The surface covered by this nanobody lay mostly toward the C-terminal end of its target, the small subunit of acetolactate synthase 2 from Gammaproteobacteria. It ran from a helix, through a loop bearing a phenylalanine, into the last strand of the chain, with polar loops off to one side.

Target sequence: MEEYQLTLKANKRPETLERILRVIRHRGFEVKCLNVESTDSAFNLNFTLASKRPLSLLSHQLEKLFDIIEIN

Starting nanobody: QVQLVESGGGLVQAGGSLRLSCAASGSTSSKNIMGWYRQAPGKERELVAAISEDGSSDYADSVKGRFTISRDNAKNTVYLQMNSLKPEDTAVYYCNFRIFSSSGDYTRTYAYWGKGTPVTVSS

Backbone model:
């Protein structure tokens, strides 16, 4: 079981956060913590995630979402 | 490393059309997403449309059926055809370019923004 920090910048559409959380769950990652900072143009999301799987499986799926602006 | 040059903005009467263009130059990758955002005075910047290198696209609900995004991958250029323009479409339109840098077991994304091209739709 590995713990990861994942930082995302994403659009502020109504469905954005739900879609991100759905991908995280579907790829077998548990959200331990989530901090959401709403700016004038974007959400800044800071995740603490736990999984037996490598983070790259998640990040490769997240990059396919049009609402994701940056992944770090 | 990536420069974005926007064009095509201006003043147009309601019901009219404009076509925006944005060319990306510099160190680009074949895997990328290009898009258009807009910001009206007193409002937050919002996604208008985005398109991936394979042609998959998405639109804000407010512009569906009126705006069409397209791209020329050979030129790394994205276009936004804006039809049936309304005064509420008045905004500064920003080009956005996201590249994906995959190496080994980690992916980073980088976002680049144009300076914006103003669009004014008068009644």
């Amino acid at each position: 079981m590995e713990e990861y920090q994942l930082t995302l910048k994403a659009n502020k559409r109504p469905e954005t956060l739900e879609r991100i959380l759905r991908v995280i769950r579907h790829r077998g990652f548990e959200v331990k913590c989530l901090n959401v900072e709403s700016t004038d143009s974007a959400f800044n999301l800071n995740f603490t995630l736990a999984s037996k799987r490598p983070l790259s499986l998640l990040s490769h799926q997240l990059e396919k979402l049009f609402d994701i602006i940056e992944i770090n | 490393q990536v420069q974005l040059v926007e064009s095509g903005g201006g003043l147009v009467q309601a019901g009219g059309s404009l076509r925006l263009s944005c060319a990306a130059s510099g160190s680009t990758s074949s895997k990328n997403i290009m898009g258009w955002y807009r910001q009206a005075p007193g409002k937050e910047r919002e996604l208008v449309a985005a398109i991936s290198e394979d042609g998959s696209s998405d639109y804000a609900d407010s512009v569906k059926g009126r705006f069409t995004i397209s791209r020329d991958n050979a030129k790394n250029t994205v276009y936004l055809q804006m039809n049936s323009l309304k005064p509420e479409d008045t905004a500064v339109y920003y080009c956005n370019f996201r590249i994906f840098s995959s190496s080994g077991d980690y992916t980073r994304t980088y976002a680049y923004w144009g300076k914006g091209t103003p669009v004014t739709v008068s009644s």

All structures and binding outcomes described here were computed rather than measured. Residues are numbered sequentially along each chain, with no antibody numbering scheme.

At the start, the binder's Ile33, Ala50, Ser52 and Asp58 gathered around target Phe66. CDR3 reached the helix at target His60 and Glu63 and paired its backbone with the strand at target Ile71. The framework met the polar loops at target Asn11, Lys12, Asp40 and Ser41. In each round, a script edited the best design so far.

## Round 1: S102G

With S102G in the binder, predicted affinity held about steady. Ser102 in CDR3 had only grazed His60 on the target helix, and glycine made no lasting contact. Framework Arg45 also came away from target Ser41, apparently at little cost. The starting design was kept.

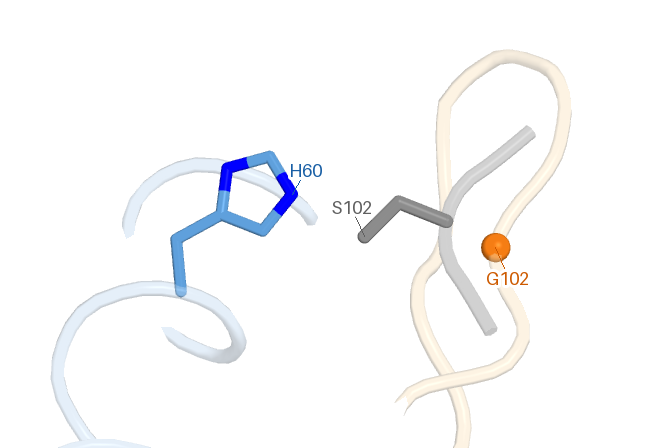
S102G near target His60, with the old side chain in gray, the new residue in orange and the target in blue. Only one of the repeated predictions is pictured each time, with dashes for its possible hydrogen bonds; only those that persist from model to model count as bonds in the text.

## Round 2: T28I

For the binder carrying T28I, predicted association was favored over the starting design. Neither threonine nor isoleucine at this CDR1 position held a contact with the target. The gains appeared in CDR3, where Tyr106 settled against target Ser56 and Ser59, and the backbone of Ala111 hydrogen-bonded to target Glu70. The effect was presumably indirect, though the contacts did not show how it arose. T28I was carried forward.

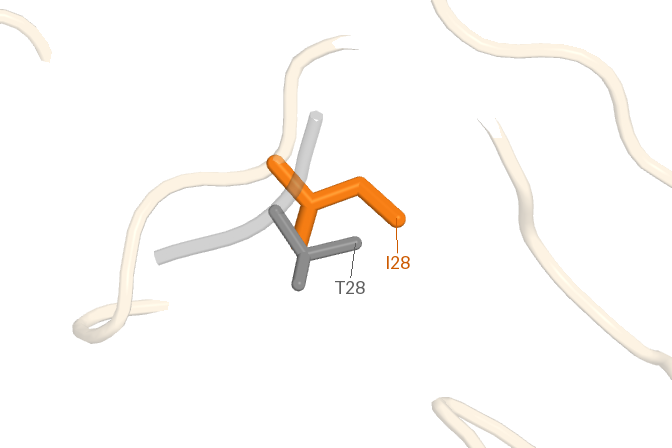
T28I, with no target residue near enough to be drawn.

## Round 3: T109F

Introducing T109F was predicted to lower binding. Thr109 in CDR3 lay against target Glu70 and Ile71, sharing a main-chain hydrogen bond with the latter. Phenylalanine kept all this and also reached target Glu63, Ile68 and Ile69. The wider contact did not help, perhaps because a rigid ring fitted awkwardly between helix and strand. Threonine stayed.

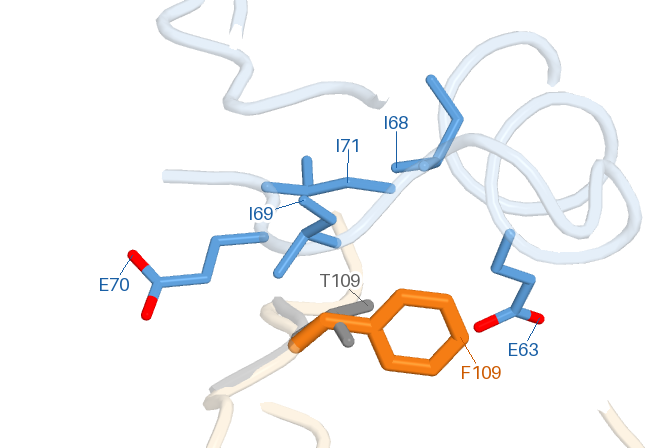
T109F with target Glu63, Ile68, Ile69, Glu70 and Ile71.

## Round 4: R108L

When the binder carried R108L, its predicted affinity fell sharply. Arg108 in CDR3 had only brushed Ile71 and Asn72 at the end of the target strand, yet the leucine variant could not be placed reliably on the target. Such light contacts did not explain so large a loss, although the site may prefer a polar side chain. The edit was dropped.

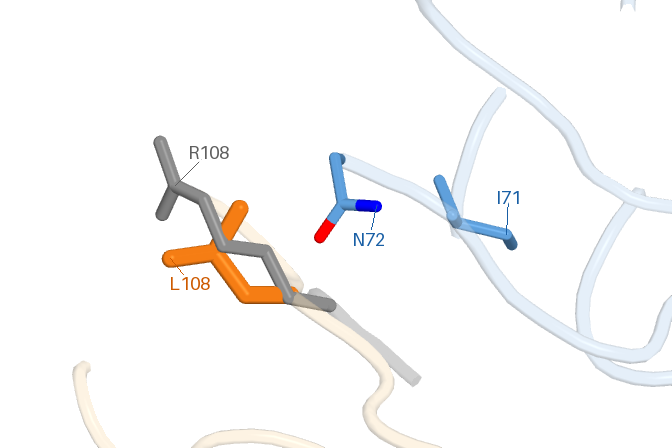
R108L with target Ile71 and Asn72.

## Round 5: T109I/A111Y

For T109I/A111Y, modelled association was strongly disfavored relative to the best design so far. Binder Thr109 and Ala111 had both rested on the target strand, their backbones hydrogen-bonded to Ile71 and Glu70 respectively. With both enlarged, no dependable binding arrangement emerged. Crowding along the strand was a plausible cause, but neither edit could be blamed alone, and neither was kept.

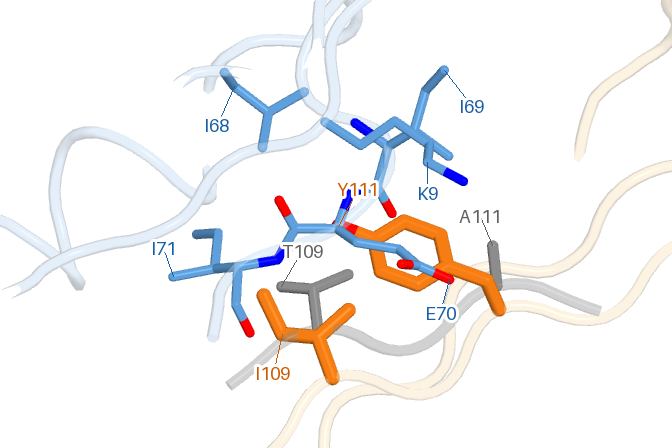
T109I/A111Y laid onto the earlier design's pose, with target Lys9 and Ile68 through Ile71.

## Round 6: F100L

Introducing F100L left predicted binding essentially intact. Leucine leaned on target Glu63, as the CDR3 phenylalanine had. Binder Arg98 traded its hydrogen bond to the backbone of target Phe66 for bonds to the backbones of Glu63 and Leu65, and came to rest on Ile68. Binder Lys31 lost its salt bridge to target Glu63, and binder Tyr106 left target Ser56. These shifts seemed to cancel, and Phe100 stayed.

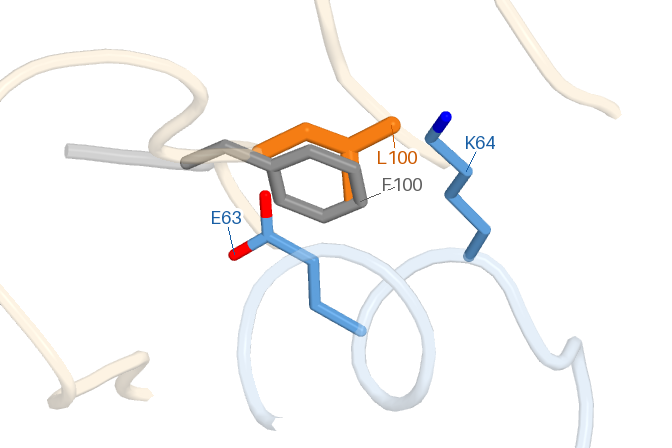
F100L with target Glu63 and Lys64, the old binder laid onto the new pose.

## Round 7: S56R/T107N

With S56R/T107N, predicted affinity rose sharply. In CDR2, Ser56 had scarcely reached target Phe66, whereas arginine lay against it and hydrogen-bonded to the backbone of target Lys64. In CDR3, Asn107 kept the threonine's backbone bond to target Ser59 and its contact with Glu63, while adding contact with Ser59 and hydrogen bonds to His60 and Glu63 on the same helix.

Both made chemical sense: arginine can cover a ring while donating a hydrogen bond, and an amide suits a polar helix face. This round could not divide the credit, and both edits were carried forward.

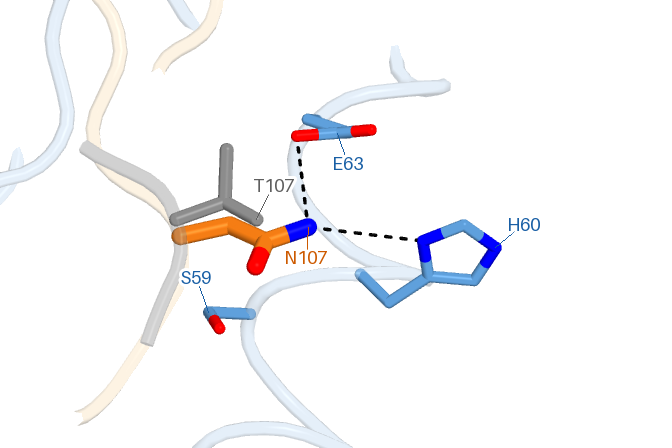
T107N with target Ser59, His60 and Glu63.

## Round 8: T109M

For the binder carrying T109M, computed association was favored over the best design so far. Methionine preserved the backbone pairing with target Ile71 and spread across the strand from Ile68 to Ile71. Binder Arg108 settled onto target Asn72, while binder Asn107 lost its backbone bond to target Ser59. Phenylalanine had reached the same isoleucines and fared worse, so the advantage probably lay in a flexible nonpolar chain that could adapt to them. T109M was kept.

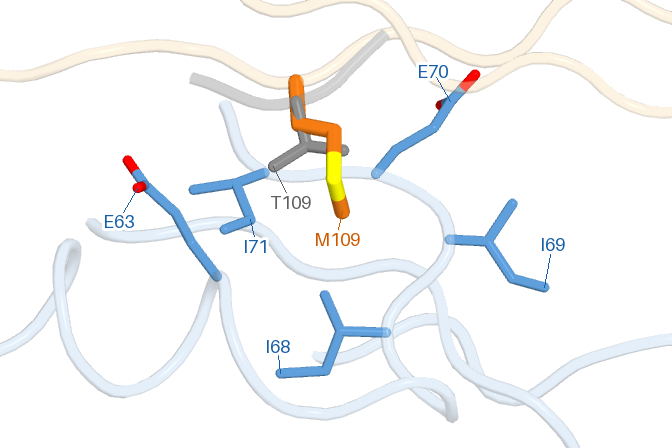
T109M with target Glu63 and Ile68 through Ile71.

## Round 9: A111V

Introducing A111V was predicted to lower binding severely. Binder Ala111 had sat against target Glu70 and hydrogen-bonded to it through the backbone, but with valine no convincing complex was found. That so modest an enlargement cost so much suggested room for little more than a methyl group. Alanine stayed.

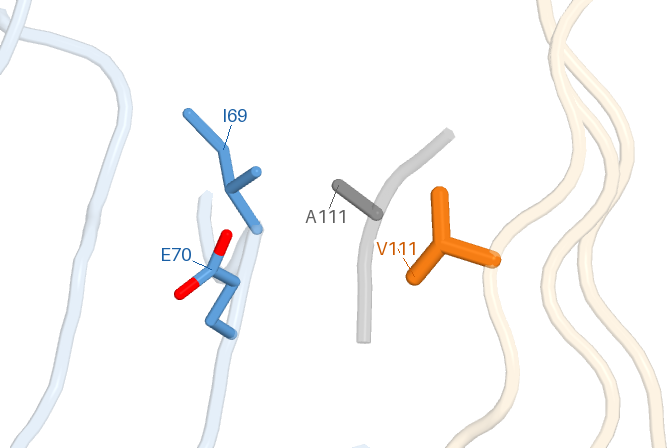
A111V with target Ile69 and Glu70.

## Round 10: R98K

When the binder carried R98K, its expected affinity held roughly steady. Lysine reproduced the CDR3 arginine's hydrogen bonds to the backbones of target Phe66 and Ile68, along with its contact with Ile69. Elsewhere, binder Asp58 lost its salt bridge to target Arg13. Either long, positive donor seemed able to serve these backbone carbonyls, and Arg98 was retained.

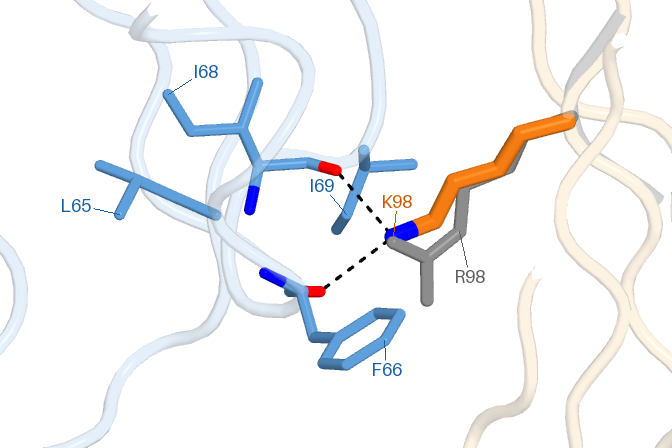
R98K with target Leu65, Phe66, Ile68 and Ile69.

## Round 11: F100Y/Y106K

For F100Y/Y106K, predicted association was disfavored relative to the best design so far. Binder Tyr100 stayed on target Glu63 and added a hydrogen bond to its backbone. Binder Tyr106 had by now nestled among target Leu6, Leu55, Ser56, Ser59, Ile71 and Asn72, bonding to the Asn72 backbone, whereas lysine merely skimmed target Gln5 and Asn72.

Removing the ring from this partly hydrophobic patch was the likelier cause, though it was not tested alone. A new hydrogen bond from binder Arg108 to target Asn72 did not rescue the pair, and both edits were dropped.

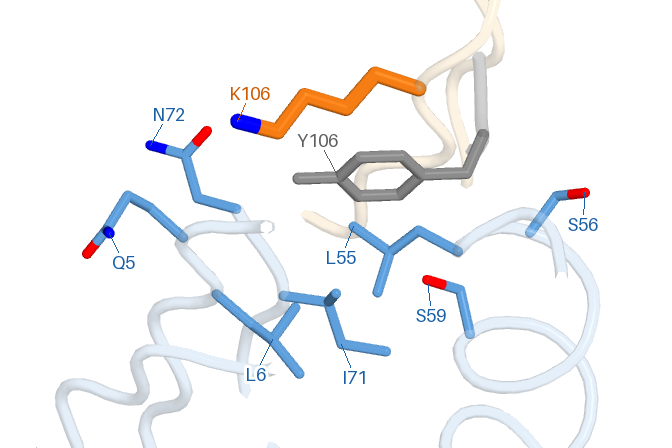
Y106K with target Gln5, Leu6, Leu55, Ser56, Ser59, Ile71 and Asn72.

## Round 12: F100T

Introducing F100T left modelled binding about where it was. The short threonine hardly reached target Glu63, but binder Met109 picked up that contact, and binder Asn107 regained its backbone bond to target Ser59. In exchange, Met109 left target Ile69 and binder Arg108 left target Asn72. Together with the leucine result, this suggested that the ring at position 100 was dispensable. The edit was not adopted.

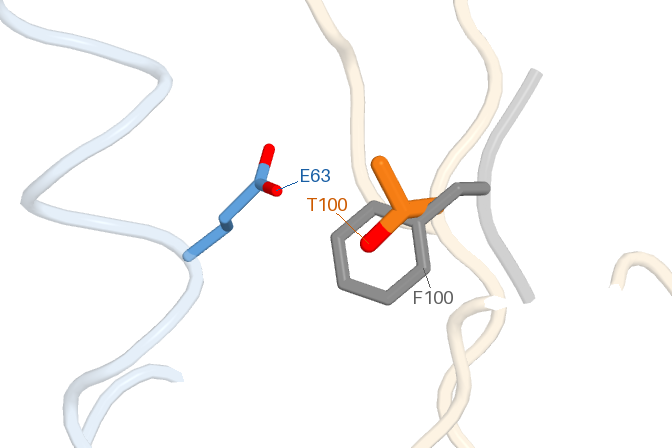
F100T with target Glu63.

## Round 13: S57E/A111E

With S57E/A111E in the binder, predicted affinity fell steeply. Ser57 in CDR2 had been at the fringe of target Phe66, and binder Ala111 directly against target Glu70. The variant had no reliable bound position. Glutamate at 111 would bring both bulk and a like charge up to Glu70, making it the natural suspect, though S57E may have contributed. Neither was kept.

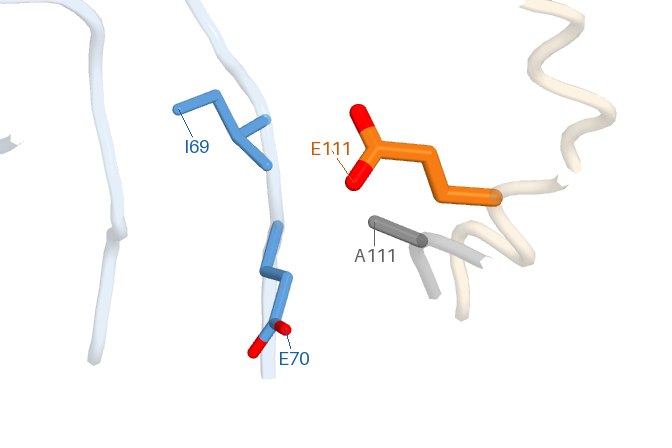
A111E with target Ile69 and Glu70.

## Round 14: R56T

For the binder carrying R56T, computed association was less favorable than for the best design so far. Threonine still touched target Phe66 but lacked the hydrogen bond to the backbone of target Lys64. This implied that arginine's reach to the end of the helix was useful in its own right, and Arg56 stayed.

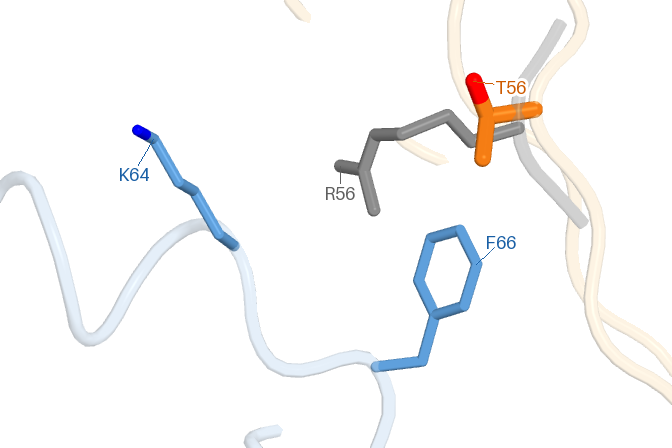
R56T with target Lys64 and Phe66.

## Round 15: S57I

Introducing S57I was expected to leave binding largely intact. Like serine, isoleucine at this CDR2 position made only glancing contact with target Phe66. Its extra nonpolar surface apparently found nothing to cover, and serine was retained.

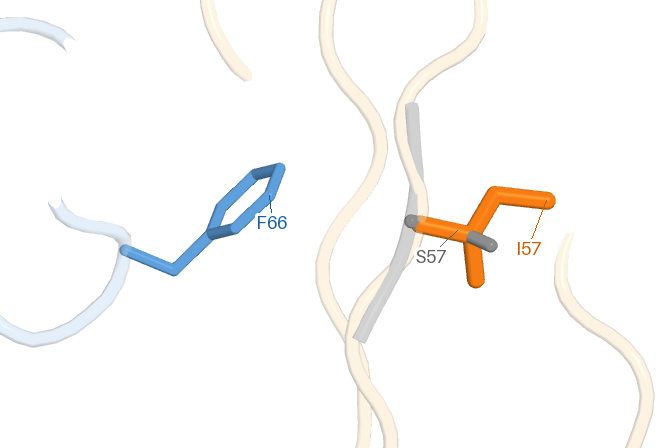
S57I with target Phe66.

## Round 16: S52W/A111Y

When the binder carried S52W/A111Y, its predicted affinity dropped sharply. Binder Ser52 had fitted against target Phe66, and binder Ala111 against target Glu70. With large aromatics at both sites, no trustworthy complex emerged. Either could have crowded the interface, although every variant that enlarged Ala111 had ended this way. Both edits were discarded.

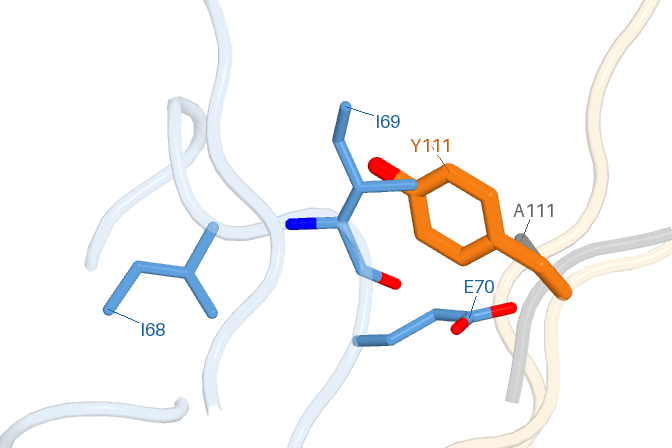
A111Y laid onto the earlier design's pose, with target Ile68, Ile69 and Glu70.

## Round 17: R56W

For R56W, modelled association was heavily disfavored relative to the best design so far. Tryptophan gave up the bond to the target Lys64 backbone and only grazed target Phe66, which also lost contact with binder Ser52. The broad indole may have disturbed the fit of CDR2 around that ring. Binder Arg108 gained a hydrogen bond to target Asn72, and binder Glu44 moved clear of the like-charged target Asp40, but these changes did not compensate. Arginine stayed.

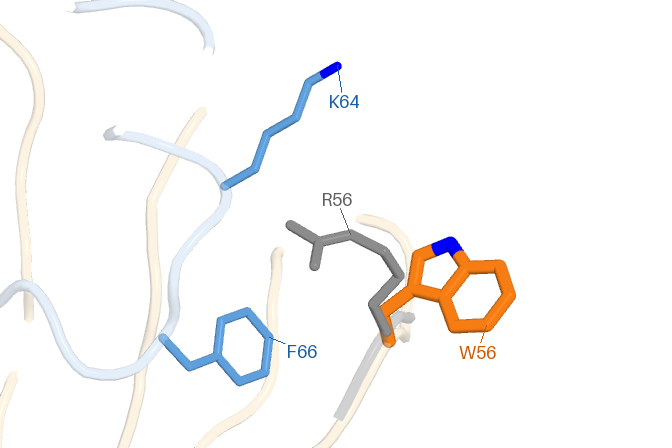
R56W with target Lys64 and Phe66.

## Round 18: S52E

Introducing S52E lowered predicted binding greatly. Glutamate still lay against target Phe66, but it put a longer, charged side chain beside a nonpolar ring, where shedding water would probably be costly. Farther off, binder Tyr106 lost touch with target Leu6, and binder Ala111 lost its backbone bond to target Glu70, suggesting a wider shift in the fit. The edit was dropped.

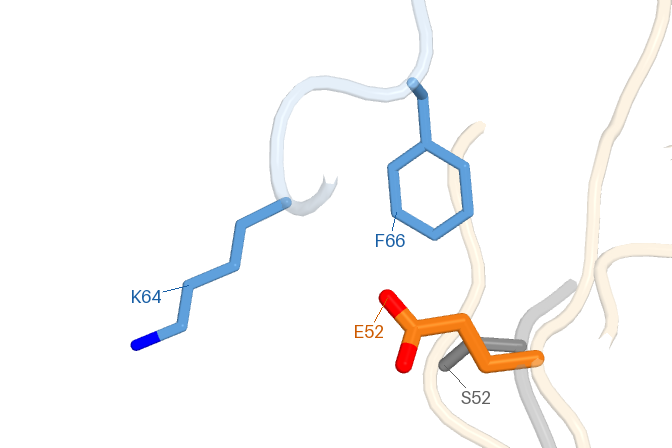
S52E with target Lys64 and Phe66.

## Round 19: R108S

With R108S, the binder's predicted affinity fell. Arg108 had rested on target Asn72, whereas serine only just reached Ile71 and Asn72, and binder Tyr106 slipped off target Leu6. The long polar side chain may have helped seat this part of CDR3, a role that leucine had also failed to fill in an earlier design. Arg108 was retained.

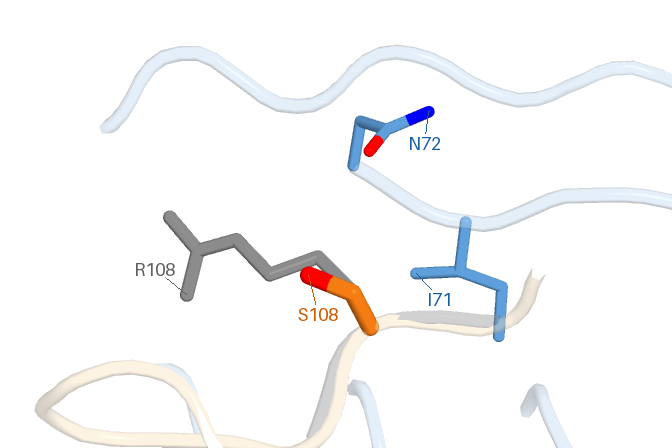
R108S with target Ile71 and Asn72.

## The final design

The best design overall came from round 8 and carried T28I/S56R/T107N/T109M. It was predicted to bind far better than the starting nanobody, with a well-defined modelled interface.

Final sequence: QVQLVESGGGLVQAGGSLRLSCAASGSISSKNIMGWYRQAPGKERELVAAISEDGRSDYADSVKGRFTISRDNAKNTVYLQMNSLKPEDTAVYYCNFRIFSSSGDYNRMYAYWGKGTPVTVSS

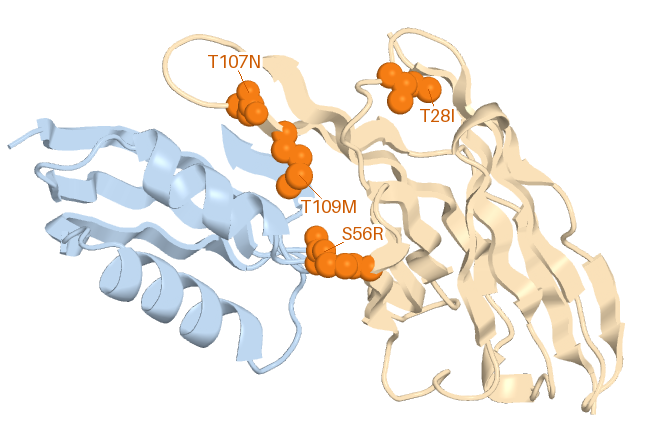
The final complex, with the target in pale blue, the binder in pale orange and the side chains that differ from the start as orange spheres.

## What this target wanted

Around target Phe66, the predictions favored a close fit from binder Ile33, Ala50, Ser52, Arg56 and Asp58. Position 52 did best small and uncharged. Position 56 did best as arginine, which both covered the ring and reached the target Lys64 backbone. At binder position 98, either arginine or lysine could bond to the backbone of the target loop.

Along the target's last strand, they favored backbone pairing with CDR3, supported by a flexible methionine at binder position 109, alanine at 111 and arginine at 108. Binder Tyr106 appeared to anchor CDR3 between helix and strands, though it was only replaced as part of a pair. Binder Asn107 was likewise never tested alone, and Ile28 helped without a steady contact of its own. Positions 57, 100 and 102 tolerated the single edits tried but gained nothing from them.

The predictions argued against enlarging binder Ala111, placing glutamate at 52, putting a bulky aromatic at 56 or 109, or giving up Arg108. On this surface, added contact seemed to pay only when the side chain could fit the space already available.